The target is a nuclear transport factor 2 family protein from Actinomycetes.

Target sequence: MVSPSGEAVTEATFAEVQRVLVAYARAIDTKDWDLFTGLFDPDCAMTTALGTVNGAQALSRHMAVLHAPLDSSTHQITNIHVVEQQGGVTAHSYLDALLVRADHPRGPFFRVVGFYDDELRRAEHGMVIVNRRFTAIWREGNPAVLGAPDG

Starting nanobody, numbered sequentially along the chain: QVQLQESGGGLVMTGGSLRLSCAVSGRTSIVRVMAWFRQAPGKEREFVSGMHWETDVTYSADSVKDRFTISRDKTKNTVYLQMNSLKPEDTAVYYCAARRYYTPWWGFDEDDFDYWGQGTQVTVSS

Predicted starting complex, target first:
């Protein structure tokens, strides 16, 4: 929920959150797992329908393994809504991710659409994600692009 | 391609423990997710616990997360389910299952699993 006052602090906080979310997408899409890890609190949690992964290092390893078989990906994060209250920062955003393995015999594309709900805090070197929930809304295409190569 | 064989089932008293084993053989390099499911008489098969084959990240259904632990022995290609504080409600056939890909955004839908063992009976008596 964005403050209606239009304060400069509110705009600055939005820019800080946008920077984190843009960097998150770039880190995954370039497979820069050091950049990825630095966007999260060391003791962060990420929750999906499968459950919760605890810790930035564990999350980074998990995401690296997930994305390793892909030729490319794009993560588009949009419709960012930021709320700041009592020094706490939360954000809600939309994810549209396209995952690609170009020569997969069952088709090259897998798409995931959903929402992120994030809790963030300011740390010494910038804003970091402390808690993230991903809510999946739609998937389509060939999820086997994430699996071992056939043959 | 991938063969799964469960063992370790049997009869146990309420409050007891059992450890199930699932031997994984064949083309094990294509396995990404291992899971345990169970089916009680007259009920649908339900997810119990699962793990990512490479990272050892684990997941458990809320009903068992305090009592059951999934693990693996990397040297033996074997997955385990340690079941503690067993209740009569845990009586079921337990199945080991494997999936060729990892989609962390959706839960453990049995329809996403390509390979299944034949199951092992666990009976918890009062």
């Amino acid at each position: 929920m964005v403050s209606p006052s239009g304060e400069a602090v509110t705009e600055a906080t939005f820019a800080e959150v946008q920077r984190v979310l843009v960097a998150y997408a770039r880190a995954i899409d370039t497979k820069d797992w050091d950049l990825f890890t630095g966007l999260f609190d060391p003791d962060c949690a990420m929750t999906t329908a499968l459950g919760t992964v605890n810790g930035a290092q564990a999350l980074s390893r998990h995401m690296a393994v997930l994305h390793a078989p892909l030729d490319s990906s794009t993560h588009q994060i949009t419709n960012i809504h930021v709320v700041e209250q009592q020094g706490g920062v939360t954000a809600h955003s939309y994810l549209d991710a396209l995952l690609v393995r170009a020569d997969h015999p069952r088709g090259p594309f897998f798409r995931v659409v959903g929402f992120y709900d994030d809790e963030l805090r300011r740390a010494e070197h910038g804003m970091v994600i402390v808690n993230r929930r991903f809510t999946a809304i739609w998937r389509e295409g060939n999820p086997a692009v994430l699996g071992a190569p056939d043959g | 391609q991938v063969q799964l064989q469960e063992s370790g089932g049997g009869l146990v008293m309420t409050g007891g423990s059992l450890r199930l084993s699932c031997a994984v053989s064949g083309r094990t390099s294509i396995v990404r997710v291992m899971a345990w499911f169970r089916q009680a008489p007259g009920k649908e098969r339900e997810f119990v616990s699962g793990m990512h084959w490479e990272t050892d990240v684990t997941y458990s259904a809320d009903s068992v997360k305090d009592r059951f632990t999934i693990s693996r022995d990397k040297t033996k290609n074997t997955v385990y389910l340690q079941m503690n504080s067993l209740k009569p409600e845990d009586t079921a056939v337990y199945y080991c299952a494997a999936r060729r890909y990892y989609t962390p955004w959706w839960g453990f839908d049995e329809d996403d699993f390509d390979y299944w063992g034949q199951g092992t009976q666990v009976t918890v008596s009062s």

All structures and binding effects described here are computed, and none has been tested by experiment.

## Variant 1: Ser29

The first replacement is serine 29 to aspartate in CDR1 of the nanobody, where the serine only grazes target Ala148. Predicted binding is essentially unchanged, and the starting design remains the baseline. Asp29 makes the same marginal contact, so its added charge appears to find no partner.

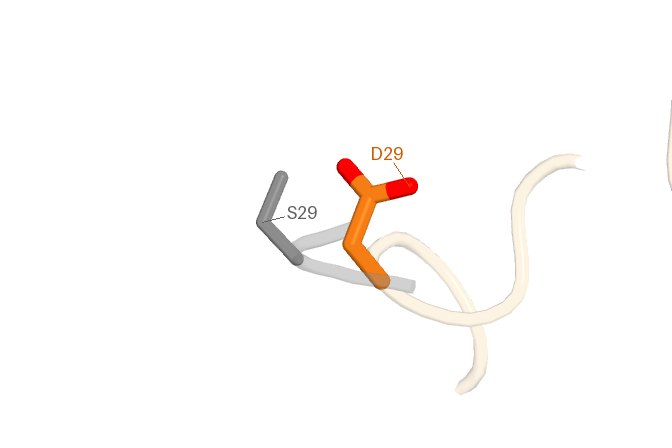
Serine 29 to aspartate, with the old side chain in gray and the new one in orange; target residues, blue in these close-ups, are too distant to appear here. The close-ups each come from a single predicted structure, whose polar contacts are dashed; only those that persist from model to model count as bonds in the text.

## Variant 2: Trp105

This variant changes tryptophan 105 to lysine in CDR3. The tryptophan packs against target Leu66, Leu99, Val112, Phe134 and Leu146. Predicted binding is weaker, and the baseline stands. No reliable pose emerges for the variant. A flexible, charged side chain is probably a poor substitute for a broad ring among so many nonpolar residues.

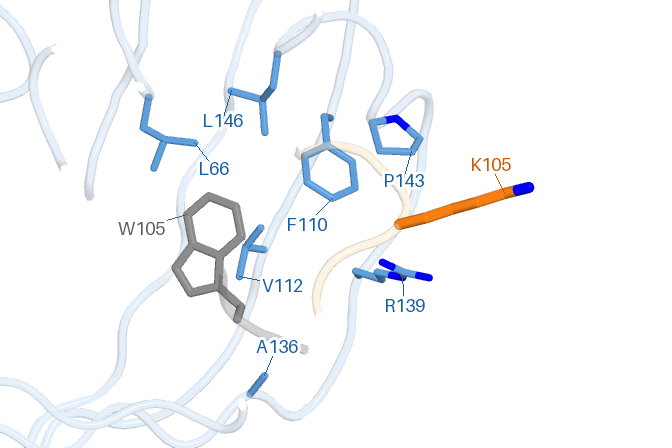
Tryptophan 105 to lysine, overlaid on the earlier pose, with target residues including Leu66, Phe110, Val112 and Leu146.

## Variant 3: Tyr101

Next is tyrosine 101 to methionine, at a CDR3 position that rests on target Pro143, Ala144 and Leu146, a helical stretch. The replacement weakens predicted binding and is dropped. The variant's placement is too uncertain to assign contacts. Methionine is nonpolar, but this surface may need the flat, rigid face of a ring.

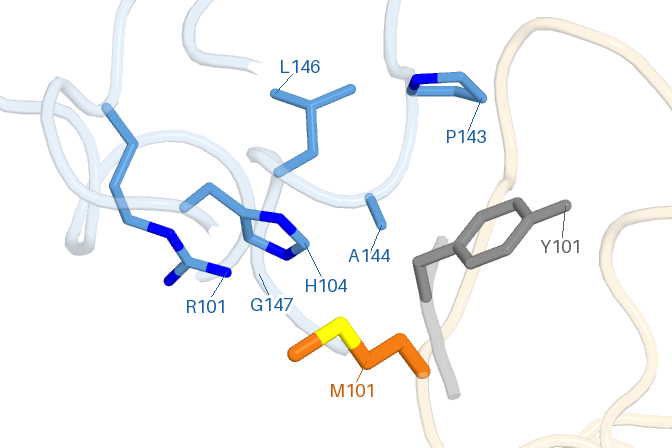
Tyrosine 101 to methionine, with target residues including Pro143, Ala144, Leu146 and Gly147.

## Variant 4: Arg32

In CDR1, arginine 32 to serine shortens a side chain that lies against target Ala148. Predicted binding stays about level, so the baseline is retained. Ser32 has no consistent target contact. Elsewhere, binder Val57 gains a contact with target His62, while binder Tyr102 loses one with target Leu66. The arginine seems to contribute little.

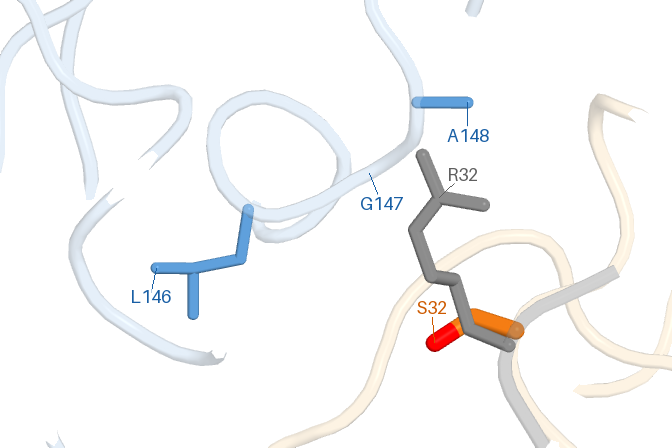
Arginine 32 to serine, beside target Leu146, Gly147 and Ala148.

## Variant 5: Thr103

The replacement here is threonine 103 to isoleucine in CDR3. The threonine only brushes target Leu50, Phe110, Arg139, Pro143 and Leu146. Predicted binding is stronger, and this variant becomes the baseline. Ile103 packs against target Phe110 and Pro143, and binder Trp105 adds a contact with target Thr48. Isoleucine keeps threonine's branched shape but is larger and lacks the hydroxyl, which probably lets it fill a mostly nonpolar gap.

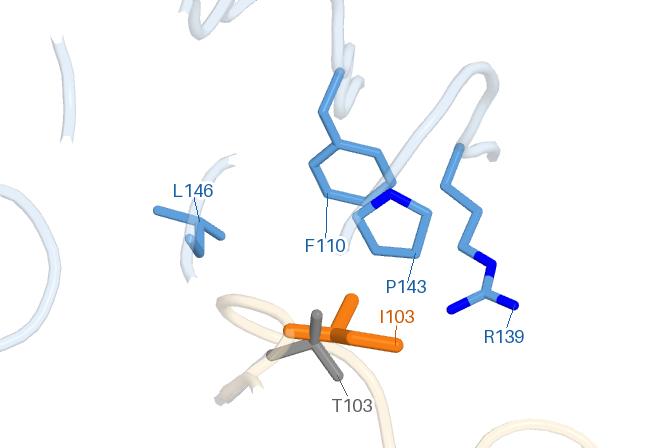
Threonine 103 to isoleucine, among target Phe110, Arg139, Pro143 and Leu146.

## Variant 6: Trp106 and Gly107

Two CDR3 neighbors change together, tryptophan 106 to phenylalanine and glycine 107 to proline. The tryptophan lies along a target strand from Ala136 to Arg139, and the glycine is only just in reach of target Leu50. The pair gives stronger predicted binding, and both replacements are carried forward.

Phe106 keeps target Ala136, Trp138 and Arg139, trading Ile137 for Val112, while Pro107 meets target Ala49. Binder His52 loses its contact with target His62. The smaller ring may fit better and proline may stiffen the loop, but their contributions cannot be separated.

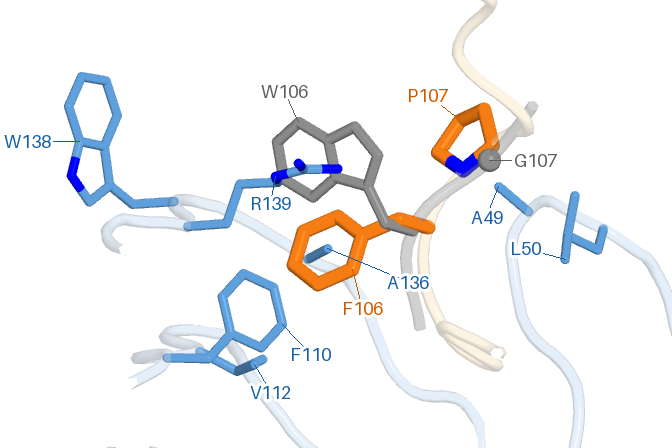
Tryptophan 106 to phenylalanine and glycine 107 to proline, with target residues including Ala49, Val112, Ala136, Trp138 and Arg139.

## Variant 7: Asp56

Aspartate 56 to glycine alters a CDR2 residue that has no persistent contact with the target. Binding is predicted to be stronger, and Gly56 joins the baseline. The glycine makes no steady contact either, so the contacts do not explain the gain. An indirect effect on loop shape or charge is possible.

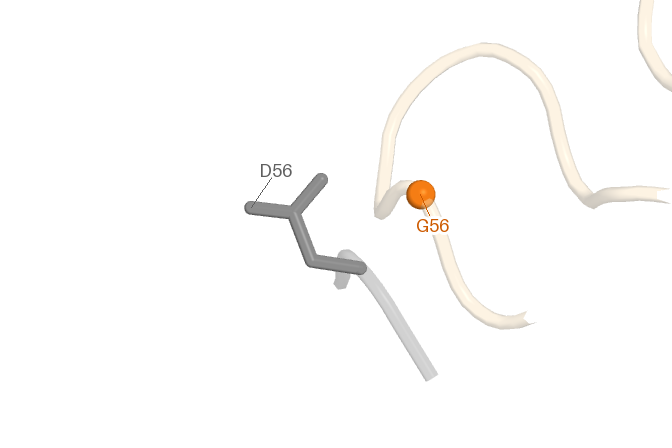
Aspartate 56 to glycine, with no target residue near enough to show.

## Variant 8: Ile103 and Phe108

This variant combines isoleucine 103 to tyrosine with phenylalanine 108 to aspartate, both in CDR3. The isoleucine touches target Phe110 and Pro143, and the phenylalanine covers target Leu50. Predicted binding is much weaker, and neither replacement is kept.

Tyr103 hydrogen-bonds to target Arg139 and packs against Pro143 and Leu146, but no longer against Phe110. Asp108 scarcely reaches target Leu50. Binder Phe106 loses target Val112, while binder Tyr102 regains target Leu66. Lost nonpolar packing plausibly outweighs the new hydrogen bond, although either replacement could be responsible.

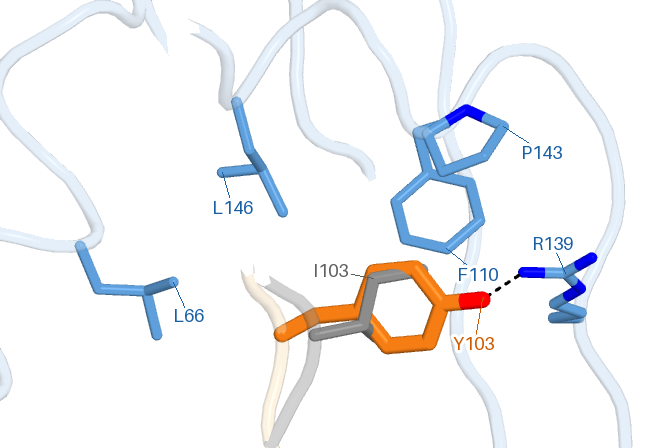
Isoleucine 103 to tyrosine, with target Leu66, Phe110, Arg139, Pro143 and Leu146.

## Variant 9: Tyr59 and Tyr102

The replacements are tyrosine 59 to tryptophan in CDR2 and tyrosine 102 to arginine in CDR3. Both tyrosines contact target Leu50, and Tyr102 also lies against target His62. The result is far weaker predicted binding, leaving the baseline in place.

Trp59 still packs on target Leu50 and adds a hydrogen bond to its backbone. Arg102 only skims target His62, Val65, Leu66 and Leu146, and binder Pro104 loses its backbone hydrogen bond with target Leu50. Removing the ring at 102 is the likelier cause, but this pair does not isolate it.

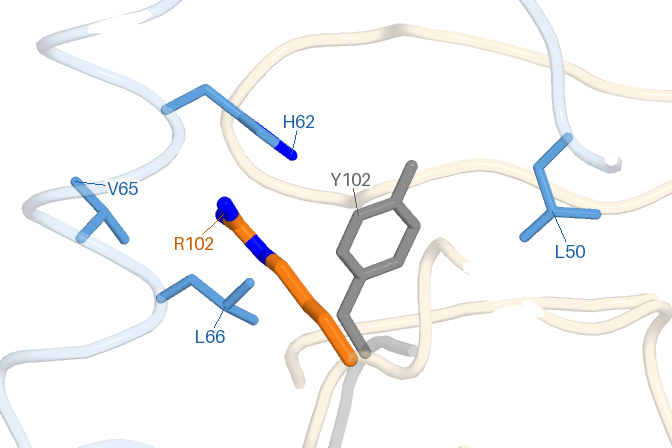
Tyrosine 102 to arginine, near target Leu50, His62, Val65 and Leu66.

## Variant 10: Phe108

Phenylalanine 108 to tryptophan enlarges the binder ring that rests on Leu50, in a target loop. Predicted binding weakens, and the baseline keeps phenylalanine. Trp108 packs against the same leucine and gains no other partner. The contacts offer no clear reason for the loss, though the bulkier ring may be harder to accommodate.

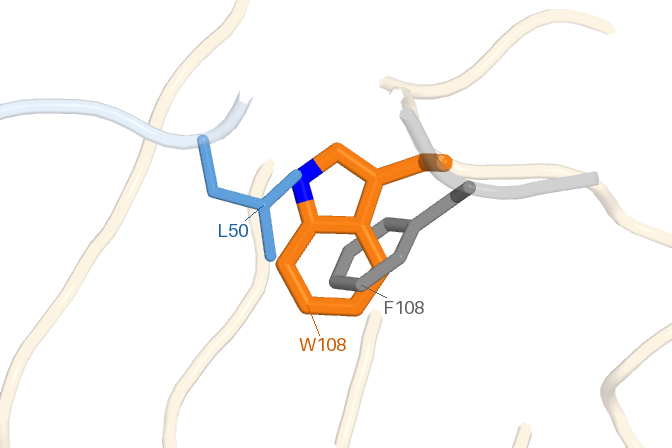
Phenylalanine 108 to tryptophan, next to target Leu50.

## Variant 11: Arg32 and Tyr59

Here arginine 32 to isoleucine accompanies tyrosine 59 to lysine. In the baseline, these binder residues touch target Ala148 and Leu50, respectively. Predicted binding is stronger, and the baseline takes on both replacements.

Ile32 has no lasting target contact. Lys59 maintains the packing against target Leu50, presumably through the hydrocarbon part of its side chain, and binder Trp105 picks up target Thr48 again. These small changes do not show which replacement helps.

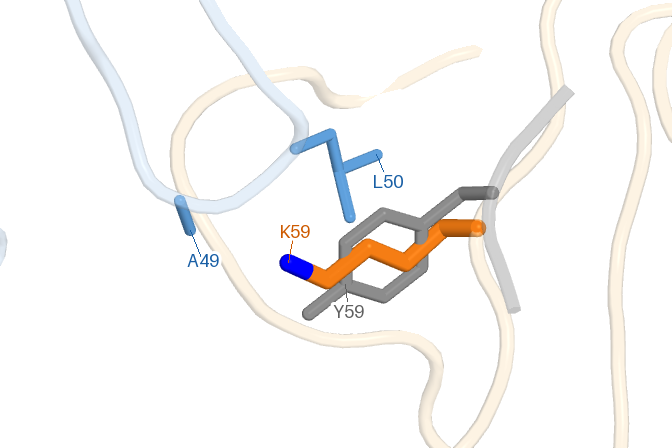
Tyrosine 59 to lysine, beside target Ala49 and Leu50.

## Variant 12: Phe108

Phenylalanine 108 to glutamate puts a negative charge where the binder's ring covers target Leu50. With predicted binding much weaker, the variant is set aside. Glu108 makes only slight contact with target Arg139, and the pose shifts. Binder Val33 and His52 now meet target Leu50, and binder Tyr101 leaves target Pro143 and Ala144 for Val65. A carboxylate is a poor partner for leucine, which suggests that the phenylalanine helps hold the nanobody in position.

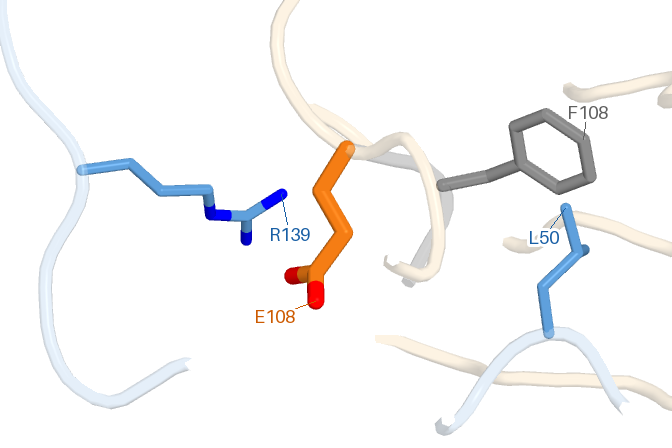
Phenylalanine 108 to glutamate, with target Leu50 and Arg139.

## Variant 13: Tyr101

Tyrosine 101 to methionine is now made in the current baseline, where the tyrosine still packs against target Pro143, Ala144 and Leu146. Predicted binding is far weaker, and the tyrosine stays. As in variant 3, no dependable pose is found. The replacements adopted since then apparently do not relieve the need for this ring.

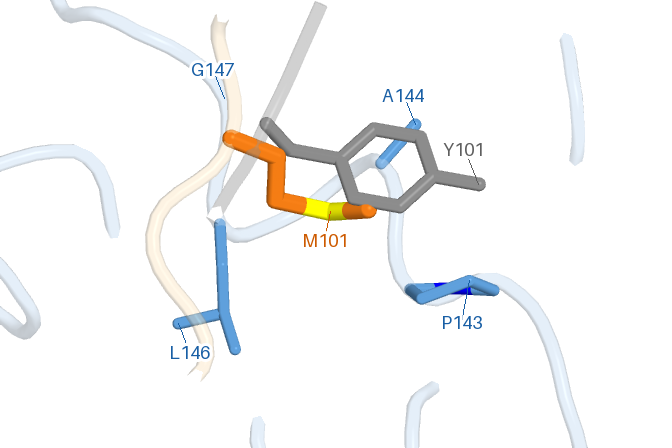
Tyrosine 101 to methionine, near target Pro143, Ala144, Leu146 and Gly147.

## Variant 14: Lys59 and Tyr101

This variant pairs lysine 59 to tyrosine with tyrosine 101 to methionine. The lysine touches target Leu50, and Tyr101 touches target Pro143, Ala144 and Leu146. The combination greatly weakens predicted binding and is not adopted.

Tyr59 keeps target Leu50, while Met101 holds target Pro143 and Ala144 but misses Leu146. Binder Thr55, Val57 and Tyr102 gain contacts at target His62 or Val65. However, binder Pro104 loses its backbone hydrogen bonds to target Ala49 and Leu50, and binder Trp105 loses target Thr48. Given variant 13, the methionine probably accounts for the decline.

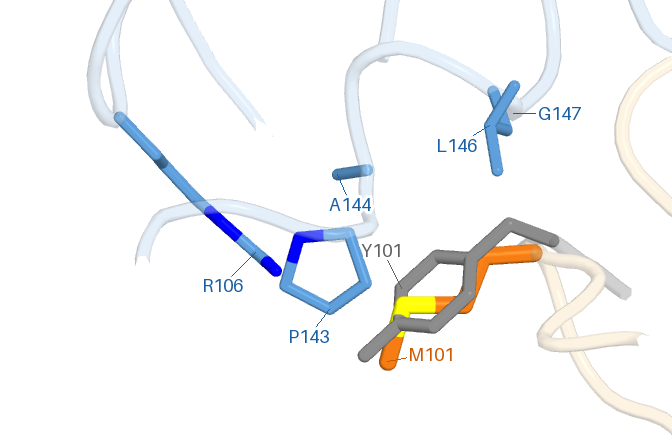
Tyrosine 101 to methionine, with target Arg106, Pro143, Ala144, Leu146 and Gly147.

## Variant 15: Tyr102

Tyrosine 102 to glycine removes the binder side chain that spans target Leu50 and His62. Much weaker binding is predicted, and the baseline is unchanged. The variant cannot be placed with confidence. Glycine offers no ring for packing and may also loosen CDR3. This is consistent with the loss of Tyr102 having contributed in variant 9.

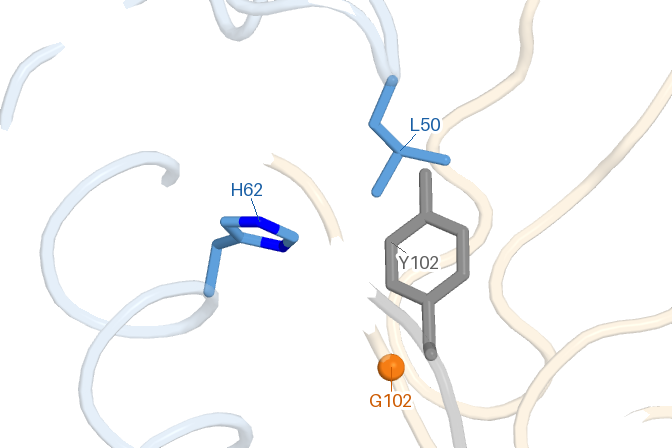
Tyrosine 102 to glycine, with target Leu50 and His62.

## Variant 16: Lys59 and Arg100

Lysine 59 to tyrosine is combined with arginine 100 to glutamate in CDR3. The lysine contacts target Leu50. The arginine sits near the like charge of target Arg106 and forms a backbone hydrogen bond with target Ala148. Predicted binding is about the same, so neither replacement is carried forward.

Tyr59 packs against target Leu50, and Glu100 forms a salt bridge with target Arg106. The bond to Ala148 disappears, as does the contact of binder Tyr101 with target Leu146. These losses, or the return of Tyr59, may offset the better charge pairing.

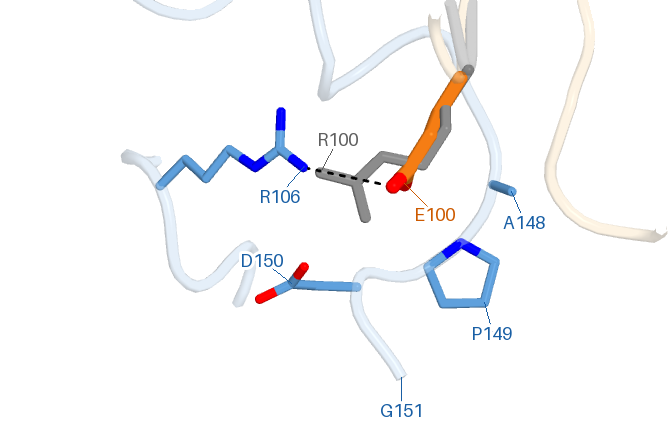
Arginine 100 to glutamate, with target residues including Arg106, Ala148 and Asp150.

## Variant 17: Arg100 and Tyr101

The replacements are arginine 100 to glutamate and tyrosine 101 to methionine. The arginine lies near target Arg106 and bonds to the backbone of target Ala148, while the tyrosine rests on target Pro143, Ala144 and Leu146. Predicted binding becomes far weaker, and the baseline stands.

The pose shifts, leaving Glu100 without a steady partner and Met101 on target Pro143 and Ala144 alone. Binder Tyr102, Pro104 and Phe106 gain scattered contacts, but binder Ile103 loses target Phe110, and Pro104 loses its hydrogen bonds to target Thr48 and Ala49. Methionine is again the likely cause, since every variant containing it has weaker predicted binding.

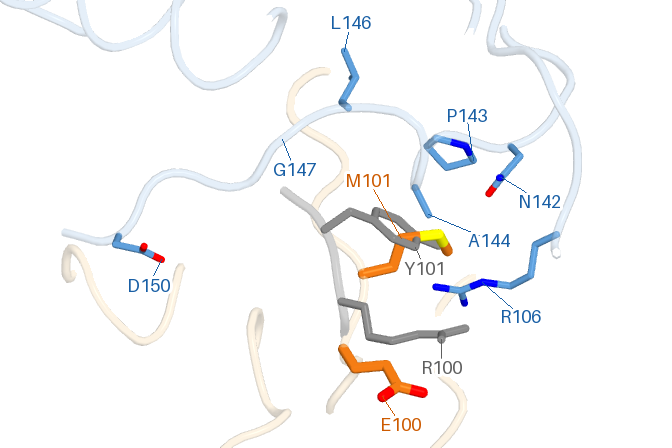
Arginine 100 to glutamate and tyrosine 101 to methionine, with target residues including Arg106, Pro143, Ala144 and Leu146.

## Final design

The best design is variant 11, which carries Ile32, Gly56, Lys59, Ile103, Phe106 and Pro107. Its predicted binding is much stronger than that of the starting nanobody, and its interface is modeled with confidence.

Final sequence: QVQLQESGGGLVMTGGSLRLSCAVSGRTSIVIVMAWFRQAPGKEREFVSGMHWETGVTKSADSVKDRFTISRDKTKNTVYLQMNSLKPEDTAVYYCAARRYYIPWFPFDEDDFDYWGQGTQVTVSS

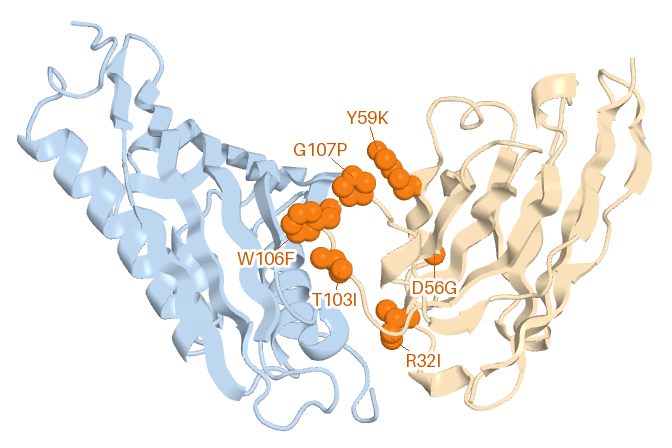
The final complex, with the target in pale blue, the binder in pale orange and the side chains that differ from the start as orange spheres.

The predictions favor a binder whose CDR3 presents closely fitted, mostly nonpolar side chains. Trp105 fills the patch around target Leu66, Leu99, Val112 and Phe134. Tyr101 covers target Pro143, Ala144 and Leu146, Tyr102 spans target Leu50 and His62, and Phe108 also rests on Leu50. Isoleucine is preferred to threonine at 103, against target Phe110 and Pro143. Phe106 and Pro107 are favored as a pair, as are Ile32 and Lys59, while Gly56 helps without steady contact.

Binder Pro104 supplies backbone hydrogen bonds to target residues 48 to 50. Binder Arg27, Asp112 and Asp114 form salt bridges with target Asp150, Arg139 and Arg106, respectively, although none of these four binder positions is varied.

The predictions argue against giving up the rings at 101, 102 and 105, and against an acidic or larger side chain at 108. A new hydrogen bond or salt bridge is not enough on its own to expect stronger binding when existing packing is lost.